# A nanobody against an anti-sigma factor antagonist

A glutamate stands out from a beta strand of our target, an anti-sigma factor antagonist from Actinomycetota. Nearby lie a pair of aspartates and the start of a helix. Every structure and outcome we discuss is a computer's prediction, with no experiment behind it.

Here is the target: MAFAVEHSVQDDLTVVTVHGEIDVFTSPGLRETLLDLIDDGALHLLVDLGDVTFLDSTGLGVLVGAYHRLRARSGTMAFACATDRVQRVFRVTQLSKIFTLYPTLAEAVDAQTAALSTGSRSRPSEG

And our starting nanobody, numbered sequentially along the chain: EVQLVESGGGVVQPGGSLRLSCVASRISFDLYQMAWYRQTPGNQRDWLATIILNGQASYADSVKGRFTVSRDNAKNTVYLQMNSLRPEDTALYYCRDRYTDYWGQGTLVTVSS

This is the structural model for those sequences.
């Protein structure tokens, strides 16, 4: 219920978990957290939206801004666990064509970790 | 298949302490990201703490400094040490495996004189 943002780092993947509502009142805190992570050197973000109960246009702008900042640094941003309501927001705004979205955190972490291993080396089989 | 079982709830006086446990029934799960939540009647579940596989932990502002989450990977168990308990901490406490999205059944904590 209360807004919060937490993060963890695993194998060069930064998982950012957002809790509560993302709106005009909470977006500055989310923006600060995301930009600080990127400015401190995070290149690959996975944003877990599973506890996000509301997302408006201000919050969406924060996500888009962080996405572009990562792209400028050859980084990536993916999303996990978005509710049907949040998924509709991505579809209506055409961001579903740009944002990579996974149904579960497990699928997201597995896919993103595999992509990072492949990207750091030639296209070999990873063990 | 996967079951999470919370235990350690009970009745305690204000200022007291309790330690909750959450045991995963299937060992093949890594308990990649485990979290504690609590729920009072008529309200949504509130996030309290998260601990990931390497032991890194995060806390909601409402419990920071009073609650400590820890894990024993060999036992597939996550703990919530609750100190300086207050009447507003009275709730049903749940653990959750965020990675596979399983919930426990909950354990009741009552803080009253």
């Amino acid at each position: 219920m209360a807004f919060a943002v937490e993060h963890s780092v695993q194998d060069d993947l930064t998982v950012v978990t957002v809790h509560g509502e993302i709106d005009v009142f909470t977006s500055p805190g989310l923006r600060e957290t995301l930009l600080d992570l990127i400015d401190d050197g995070a290149l690959h973000l996975l944003v877990d939206l599973g506890d996000v109960t509301f997302l408006d246009s201000t919050g969406l702008g924060v996500l888009v801004g962080a996405y572009h900042r990562l792209r400028a640094r050859s980084g990536t941003m993916a999303f996990a666990c978005a509710t049907d309501r949040v998924q509709r927001v991505f579809r209506v705004t055409q961001l579903s064509k740009i944002f990579t979205l996974y149904p579960t955190l497990a699928e997201a972490v597995d896919a993103q970790t595999a992509a990072l291993s492949t990207g750091s080396r030639s296209r070999p089989s990873e063990g | 298949e996967v079951q999470l079982v919370e235990s350690g709830g009970g009745v305690v006086q204000p200022g007291g302490s309790l330690r909750l446990s959450c045991v995963a029934s299937r060992i093949s799960f890594d308990l990649y990201q485990m979290a504690w939540y609590r729920q009072t009647p008529g309200n949504q579940r509130d996030w309290l703490a998260t601990i990931i596989l390497n032991g890194q932990a995060s806390y909601a502002d409402s419990v920071k400094g009073r609650f400590t989450v820890s894990r024993d990977n060999a036992k597939n168990t996550v703990y919530l040490q609750m100190n300086s308990l207050r009447p507003e901490d009275t709730a049903l406490y749940y653990c959750r495996d965020r990675y596979t999205d399983y919930w426990g059944q909950g354990t009741l904590v009552t803080v009253s004189s």

That glutamate is the target's Glu6, met by the binder's CDR2 loop and framework Trp47. Binder CDR3 faces the target's Asp48, Asp51 and helix. Each mutant is built on, and compared with, the best design so far, which we call the template.

## Thr50 to Asp, Ser58 to Ala

Both CDR2 hydroxyls hydrogen-bond to the target's Glu6. With them replaced, the modelled interface deteriorates sharply, leaving no reliable placement for the binder. Plausibly, Asp repels the glutamate while Ala has no hydroxyl to offer it.

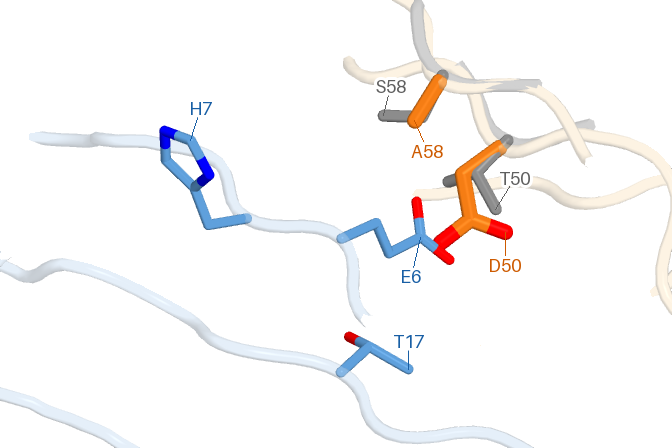
Asp50 and Ala58 overlaid on the earlier pose near target Glu6, with old side chains gray, new ones orange and target residues blue. Here and below, any dashes link polar atoms that lie close in one sampled model; some don't hold up in repeat predictions, and the text doesn't count them.

## Arg98 to Asn, Tyr99 to Ala

In CDR3, Arg98 forms salt bridges with the target's Asp48 and Asp51, while Tyr99 rests on its helical Leu105, Ala106 and Val109. The calculation strongly disfavors this mutant and cannot place it convincingly. Either the lost charge or the lost ring could matter.

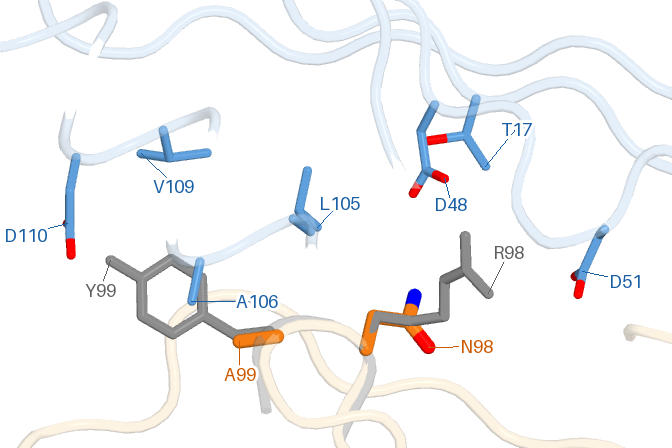
Asn98 and Ala99 overlaid on the earlier pose, near target Asp48, Asp51 and Leu105.

## Thr50 to Glu, Arg96 to Lys

Thr50 bonds to the target's Glu6, and CDR3's Arg96 pairs with its Asp51. The interface deteriorates badly, and the pose becomes uncertain. Again we have put acid against acid, although Lys may also reproduce arginine's geometry poorly.

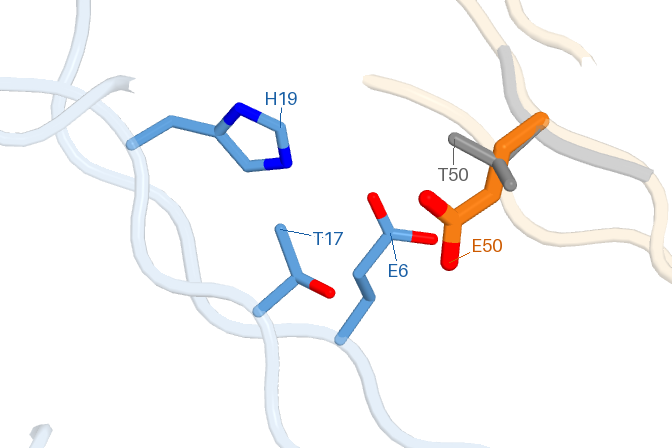
Glu50 overlaid on the earlier pose, beside target Glu6 and His19.

## Ile52 to Met, Arg98 to Pro

Ile52, in CDR2, grazes the target's Ser8, and Arg98 bridges the aspartates. This pair is heavily disfavored, with no dependable pose. Proline removes the charge and constrains the backbone, making it the likelier cause.

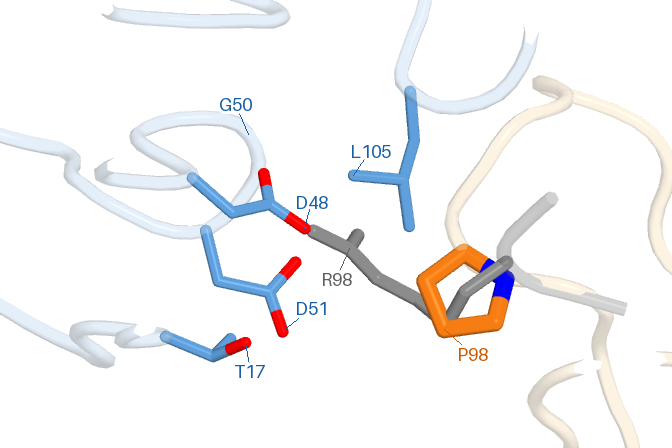
Pro98 overlaid on the earlier pose, facing target Asp48 and Asp51.

## Asn54 to Gln, Arg98 to Ile

Unlike Arg98 with its salt bridges, CDR2's Asn54 has no consistent partner. Here the modelled interface deteriorates severely, and no clear arrangement emerges. A hydrocarbon side chain presumably suits the target's aspartates poorly.

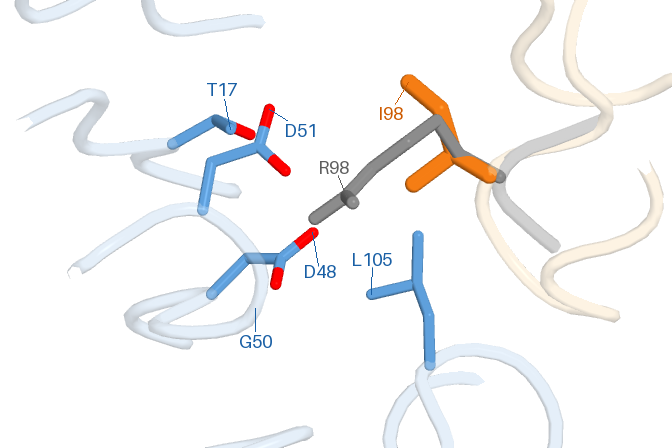
Ile98 overlaid on the earlier pose, near target Asp48 and Asp51.

## Ser58 to Phe, Arg98 to Gly

These positions hold the target's Glu6 and its aspartates, respectively. The mutant is plainly disfavored. It docks differently, with Phe58 against the target's Leu60, Gly61 and Val64, and Gly98 brushing its Tyr67, Arg71 and Ile98. Having lost polar anchors, the binder apparently drifts to a greasier patch.

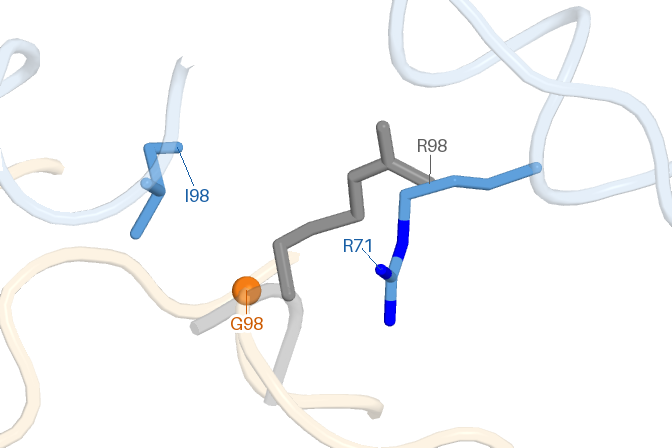
The Arg98 to Gly site near target Arg71 and Ile98, with the old binder overlaid on the new pose.

## Gln33 to Thr, Tyr99 to Asp

Gln33, in CDR1, skims the target's Thr17, Asp48 and Leu105, and Tyr99 covers the helix. We see a steep deterioration and no trustworthy pose. An added carboxylate may be unwelcome on this acidic face.

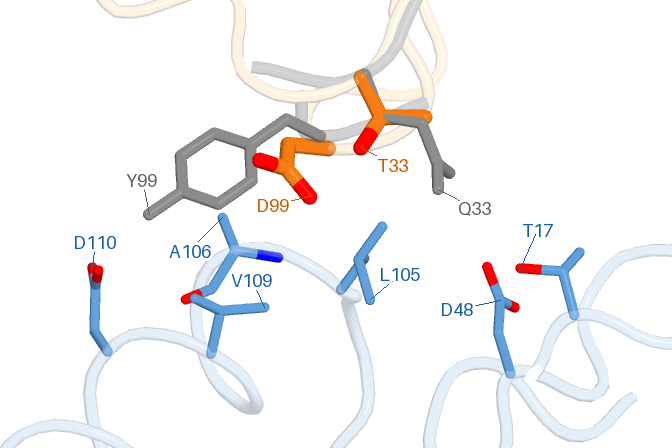
Thr33 and Asp99 overlaid on the earlier pose, near target Asp48, Leu105 and Asp110.

## Tyr32 to Trp, Tyr99 to Asp

CDR1's Tyr32 hydrogen-bonds to the target's Gln10, while Tyr99 again gives up its place on the helix. The calculation strongly disfavors the result, whose placement is unreliable. Asp99 is the common thread with the previous mutant, though never tested alone.

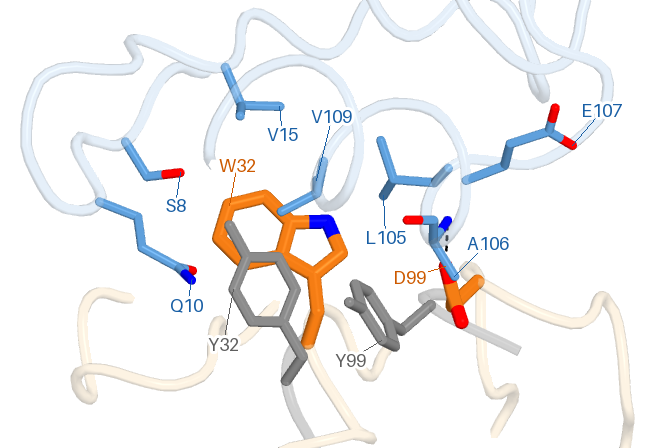
Trp32 and Asp99, with target Gln10, Leu105 and Glu107.

## Thr50 to Ile, Tyr99 to Arg

We replace a hydroxyl bonded to the target's Glu6 and the ring lying on its helix. The interface deteriorates greatly, without a settled pose. Ile keeps threonine's branching but cannot make its hydrogen bond, and Arg may fit the helix poorly.

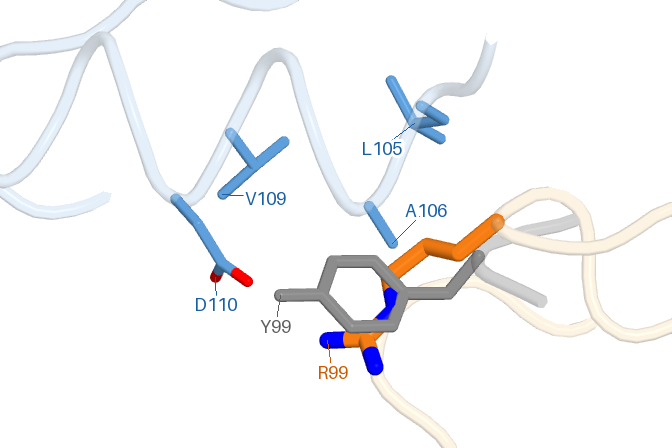
Arg99 overlaid on the earlier pose, by target Leu105, Ala106 and Val109.

## Leu53 to Arg, Tyr99 to Ser

Leu53, in CDR2, makes no lasting contact, whereas Tyr99 leans on the target's helix. The modelled interface clearly improves, and both substitutions enter the template.

Ser99 sits against the target's Ala106, and their backbones form a hydrogen bond. Arg53 finds no steady partner. A small polar residue may let CDR3 approach the helix, and extra positive charge may suit an acidic target, but we cannot divide the credit. Small Ala99 fared differently, perhaps because that mutant also lost Arg98.

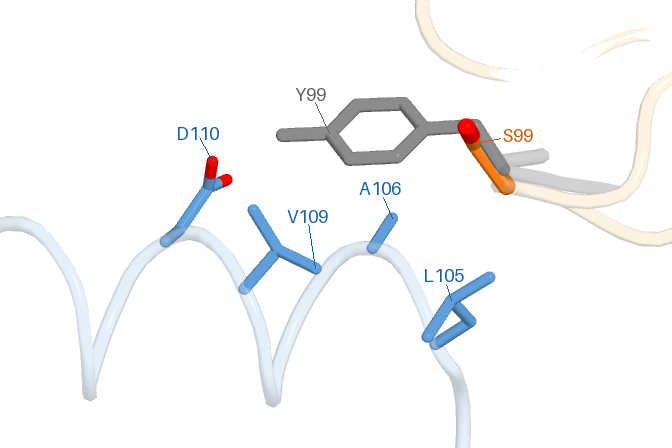
Ser99 beside target Leu105, Ala106 and Val109.

## Ile52 to Trp, Thr100 to Asp

In this template, Ile52 lies against the target's Ser8, and CDR3's Thr100 just reaches its Ala106. The mutant is strongly disfavored and has no credible pose. Either the bulky ring or the added acid could be responsible.

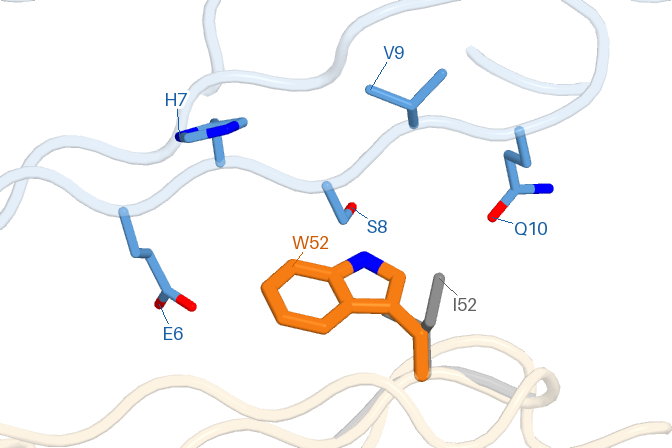
Trp52 overlaid on the earlier pose, along target Glu6 to Gln10.

## Ile52 to Trp, Ala57 to Pro

Again we replace Ile52 at the target's Ser8, now together with CDR2's Ala57, which has no regular contact. The calculation clearly favors this mutant, and it becomes the template.

Trp52 hydrogen-bonds to the target's Glu6 and spreads over Glu6, His7, Ser8 and Val15. Binder Asn54 and Gln56 gain hydrogen bonds to Ser8, and Gln56 also gains one to the His7 backbone, although Trp47 loses its bond to Glu6. The indole seems to supply both a donor and a broad surface. Pro57 stays clear of the target but may stiffen the loop. So the previous mutant probably suffered from Asp100, or needed this proline.

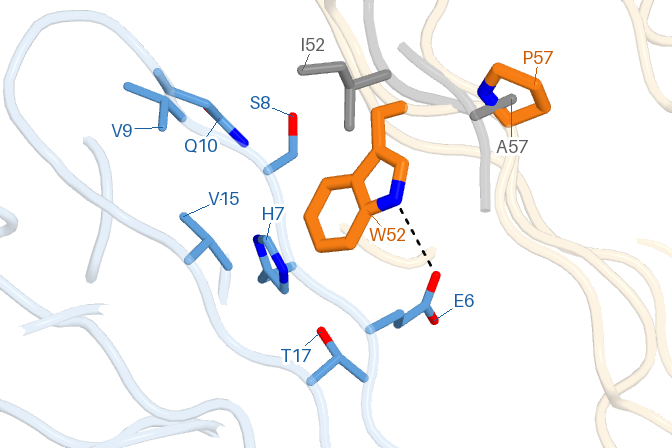
Trp52 and Pro57, with target Glu6, His7, Ser8 and Val15.

## Gln33 to Leu, Gln56 to His

Gln33 lightly touches the target's Gln10 and Leu105, and Gln56 bonds to its Ser8 and His7 backbone. The interface plainly deteriorates. Leu33 settles against Leu105, and His56 keeps the backbone bond but loses the one to Ser8. A flexible amide may serve both partners better than a ring.

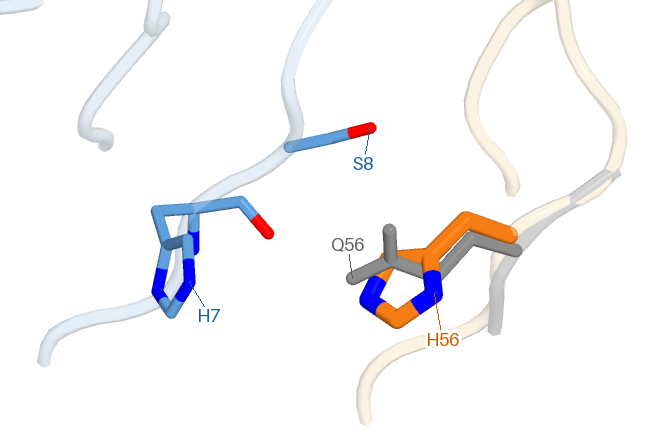
His56 beside target His7 and Ser8.

## Trp52 to Asn, Gln56 to Lys

Both residues grip the target's strand, between Glu6 and Ser8. Replacing them is heavily disfavored. Asn52 contacts the target's Gln10 instead, Lys56 only grazes Ser8, and binder Asn54 loses its bond there. The CDR2 network appears to unravel.

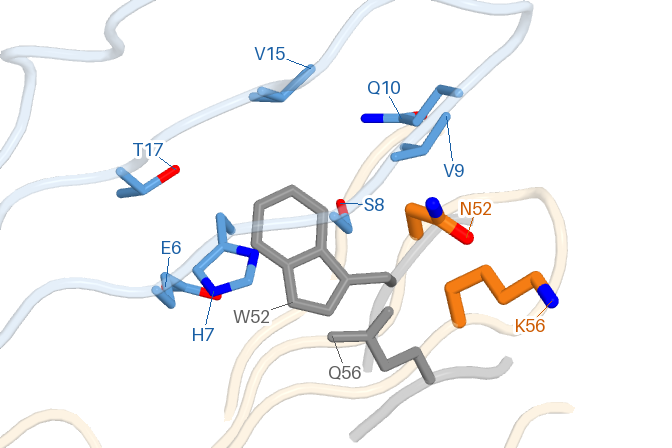
Asn52 and Lys56 along target Glu6 to Gln10.

## Trp52 to Leu, Arg53 to Ser

Trp52 covers the strand, while Arg53 now just brushes the target's Gln10. A large deterioration follows. Leu52 scarcely reaches the target's Ser8, Ser53 has no partner, and binder Asn54 and Gln56 lose their Ser8 bonds. A new contact between framework Gln44 and the target's Met1 does not compensate. Hydrophobicity alone seems insufficient at position 52.

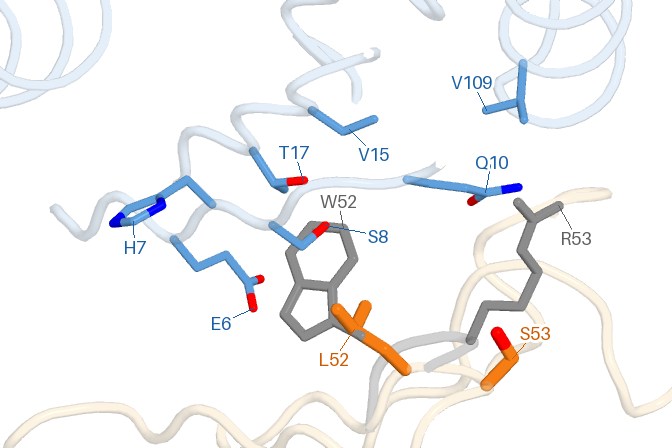
Leu52 and Ser53, with target Glu6, Ser8 and Gln10.

## Arg98 to Pro, Ser99 to Gly

Here Arg98 pairs with the target's Asp48, and Ser99 makes the backbone bond to its Ala106. The calculation strongly disfavors the mutant and leaves its pose unresolved. Besides removing the charge, Pro and Gly could reshape the loop.

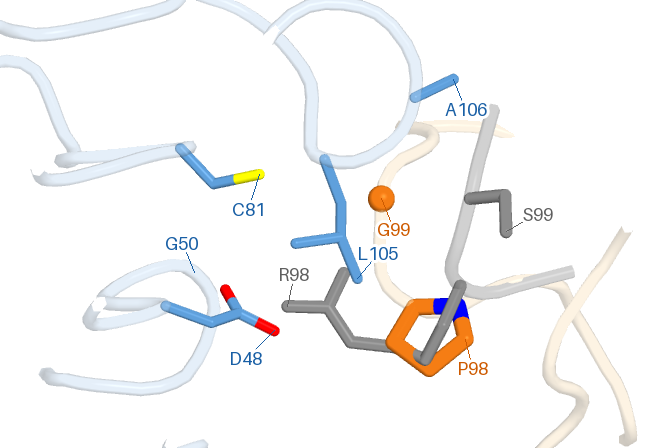
Pro98 and Gly99 overlaid on the earlier pose, near target Asp48 and Ala106.

## Arg98 to His, Thr100 to Tyr

Arg98 holds the target's Asp48, and Thr100 skims its Ala106. The modelled interface deteriorates drastically, with no believable placement. Histidine, shorter and mostly neutral, is probably a poor stand-in for arginine, and Tyr may add crowding.

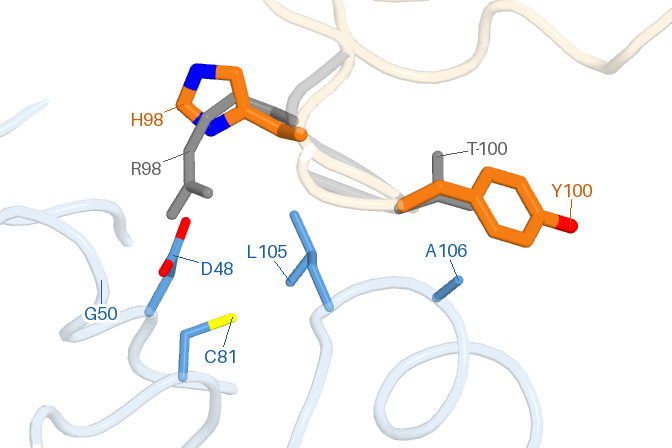
His98 and Tyr100 overlaid on the earlier pose, near target Asp48 and Ala106.

## Trp52 to Val, Arg53 to Tyr

We exchange the indole on the target's strand and the arginine at the edge of its Gln10. This mutant is strongly disfavored. Val52 hardly meets the target's Ser8, and Tyr53 makes no stable contact. Binder Asn54 and Gln56 lose their Ser8 bonds, and Tyr37 leaves the target's Met1. Once more, a smaller residue at 52 seems unable to support its neighbors.

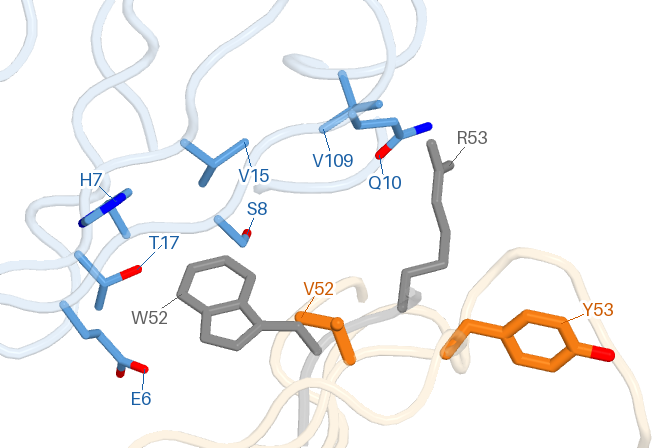
Val52 and Tyr53, with target Glu6, Ser8 and Val15.

## What this target wants

The best design carries Ile52 to Trp, Leu53 to Arg, Ala57 to Pro and Tyr99 to Ser. Its interface is confidently modelled, and the calculation favors it far above the start.

Its sequence is: EVQLVESGGGVVQPGGSLRLSCVASRISFDLYQMAWYRQTPGNQRDWLATIWRNGQPSYADSVKGRFTVSRDNAKNTVYLQMNSLRPEDTALYYCRDRSTDYWGQGTLVTVSS

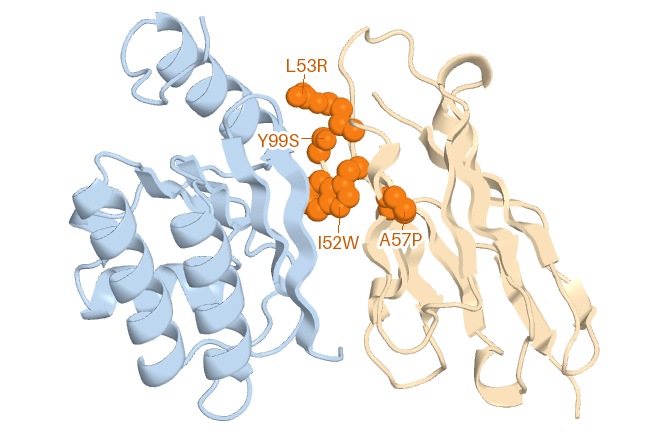
The final complex, with the target pale blue, the binder pale orange and the substituted side chains as orange spheres.

The predictions favor neutral hydrogen-bond donors around the target's Glu6, namely binder Thr50, Ser58 and a broad Trp52, with Trp47 lying alongside. They favor amides at binder positions 54 and 56 for the target's Ser8 and His7 backbone. The target's Asp51 is served by Arg96 and framework Tyr37, its Asp48 by Arg98, and its Ala106 by the backbone of a small Ser99. Arg53 and Pro57 accompany the gains without contacts that explain them.

They disfavor mutants that add acids at binder positions 50, 99 or 100, shrink Trp52 or replace Arg98. Since the substitutions always come in pairs, these preferences for individual residues remain inferences.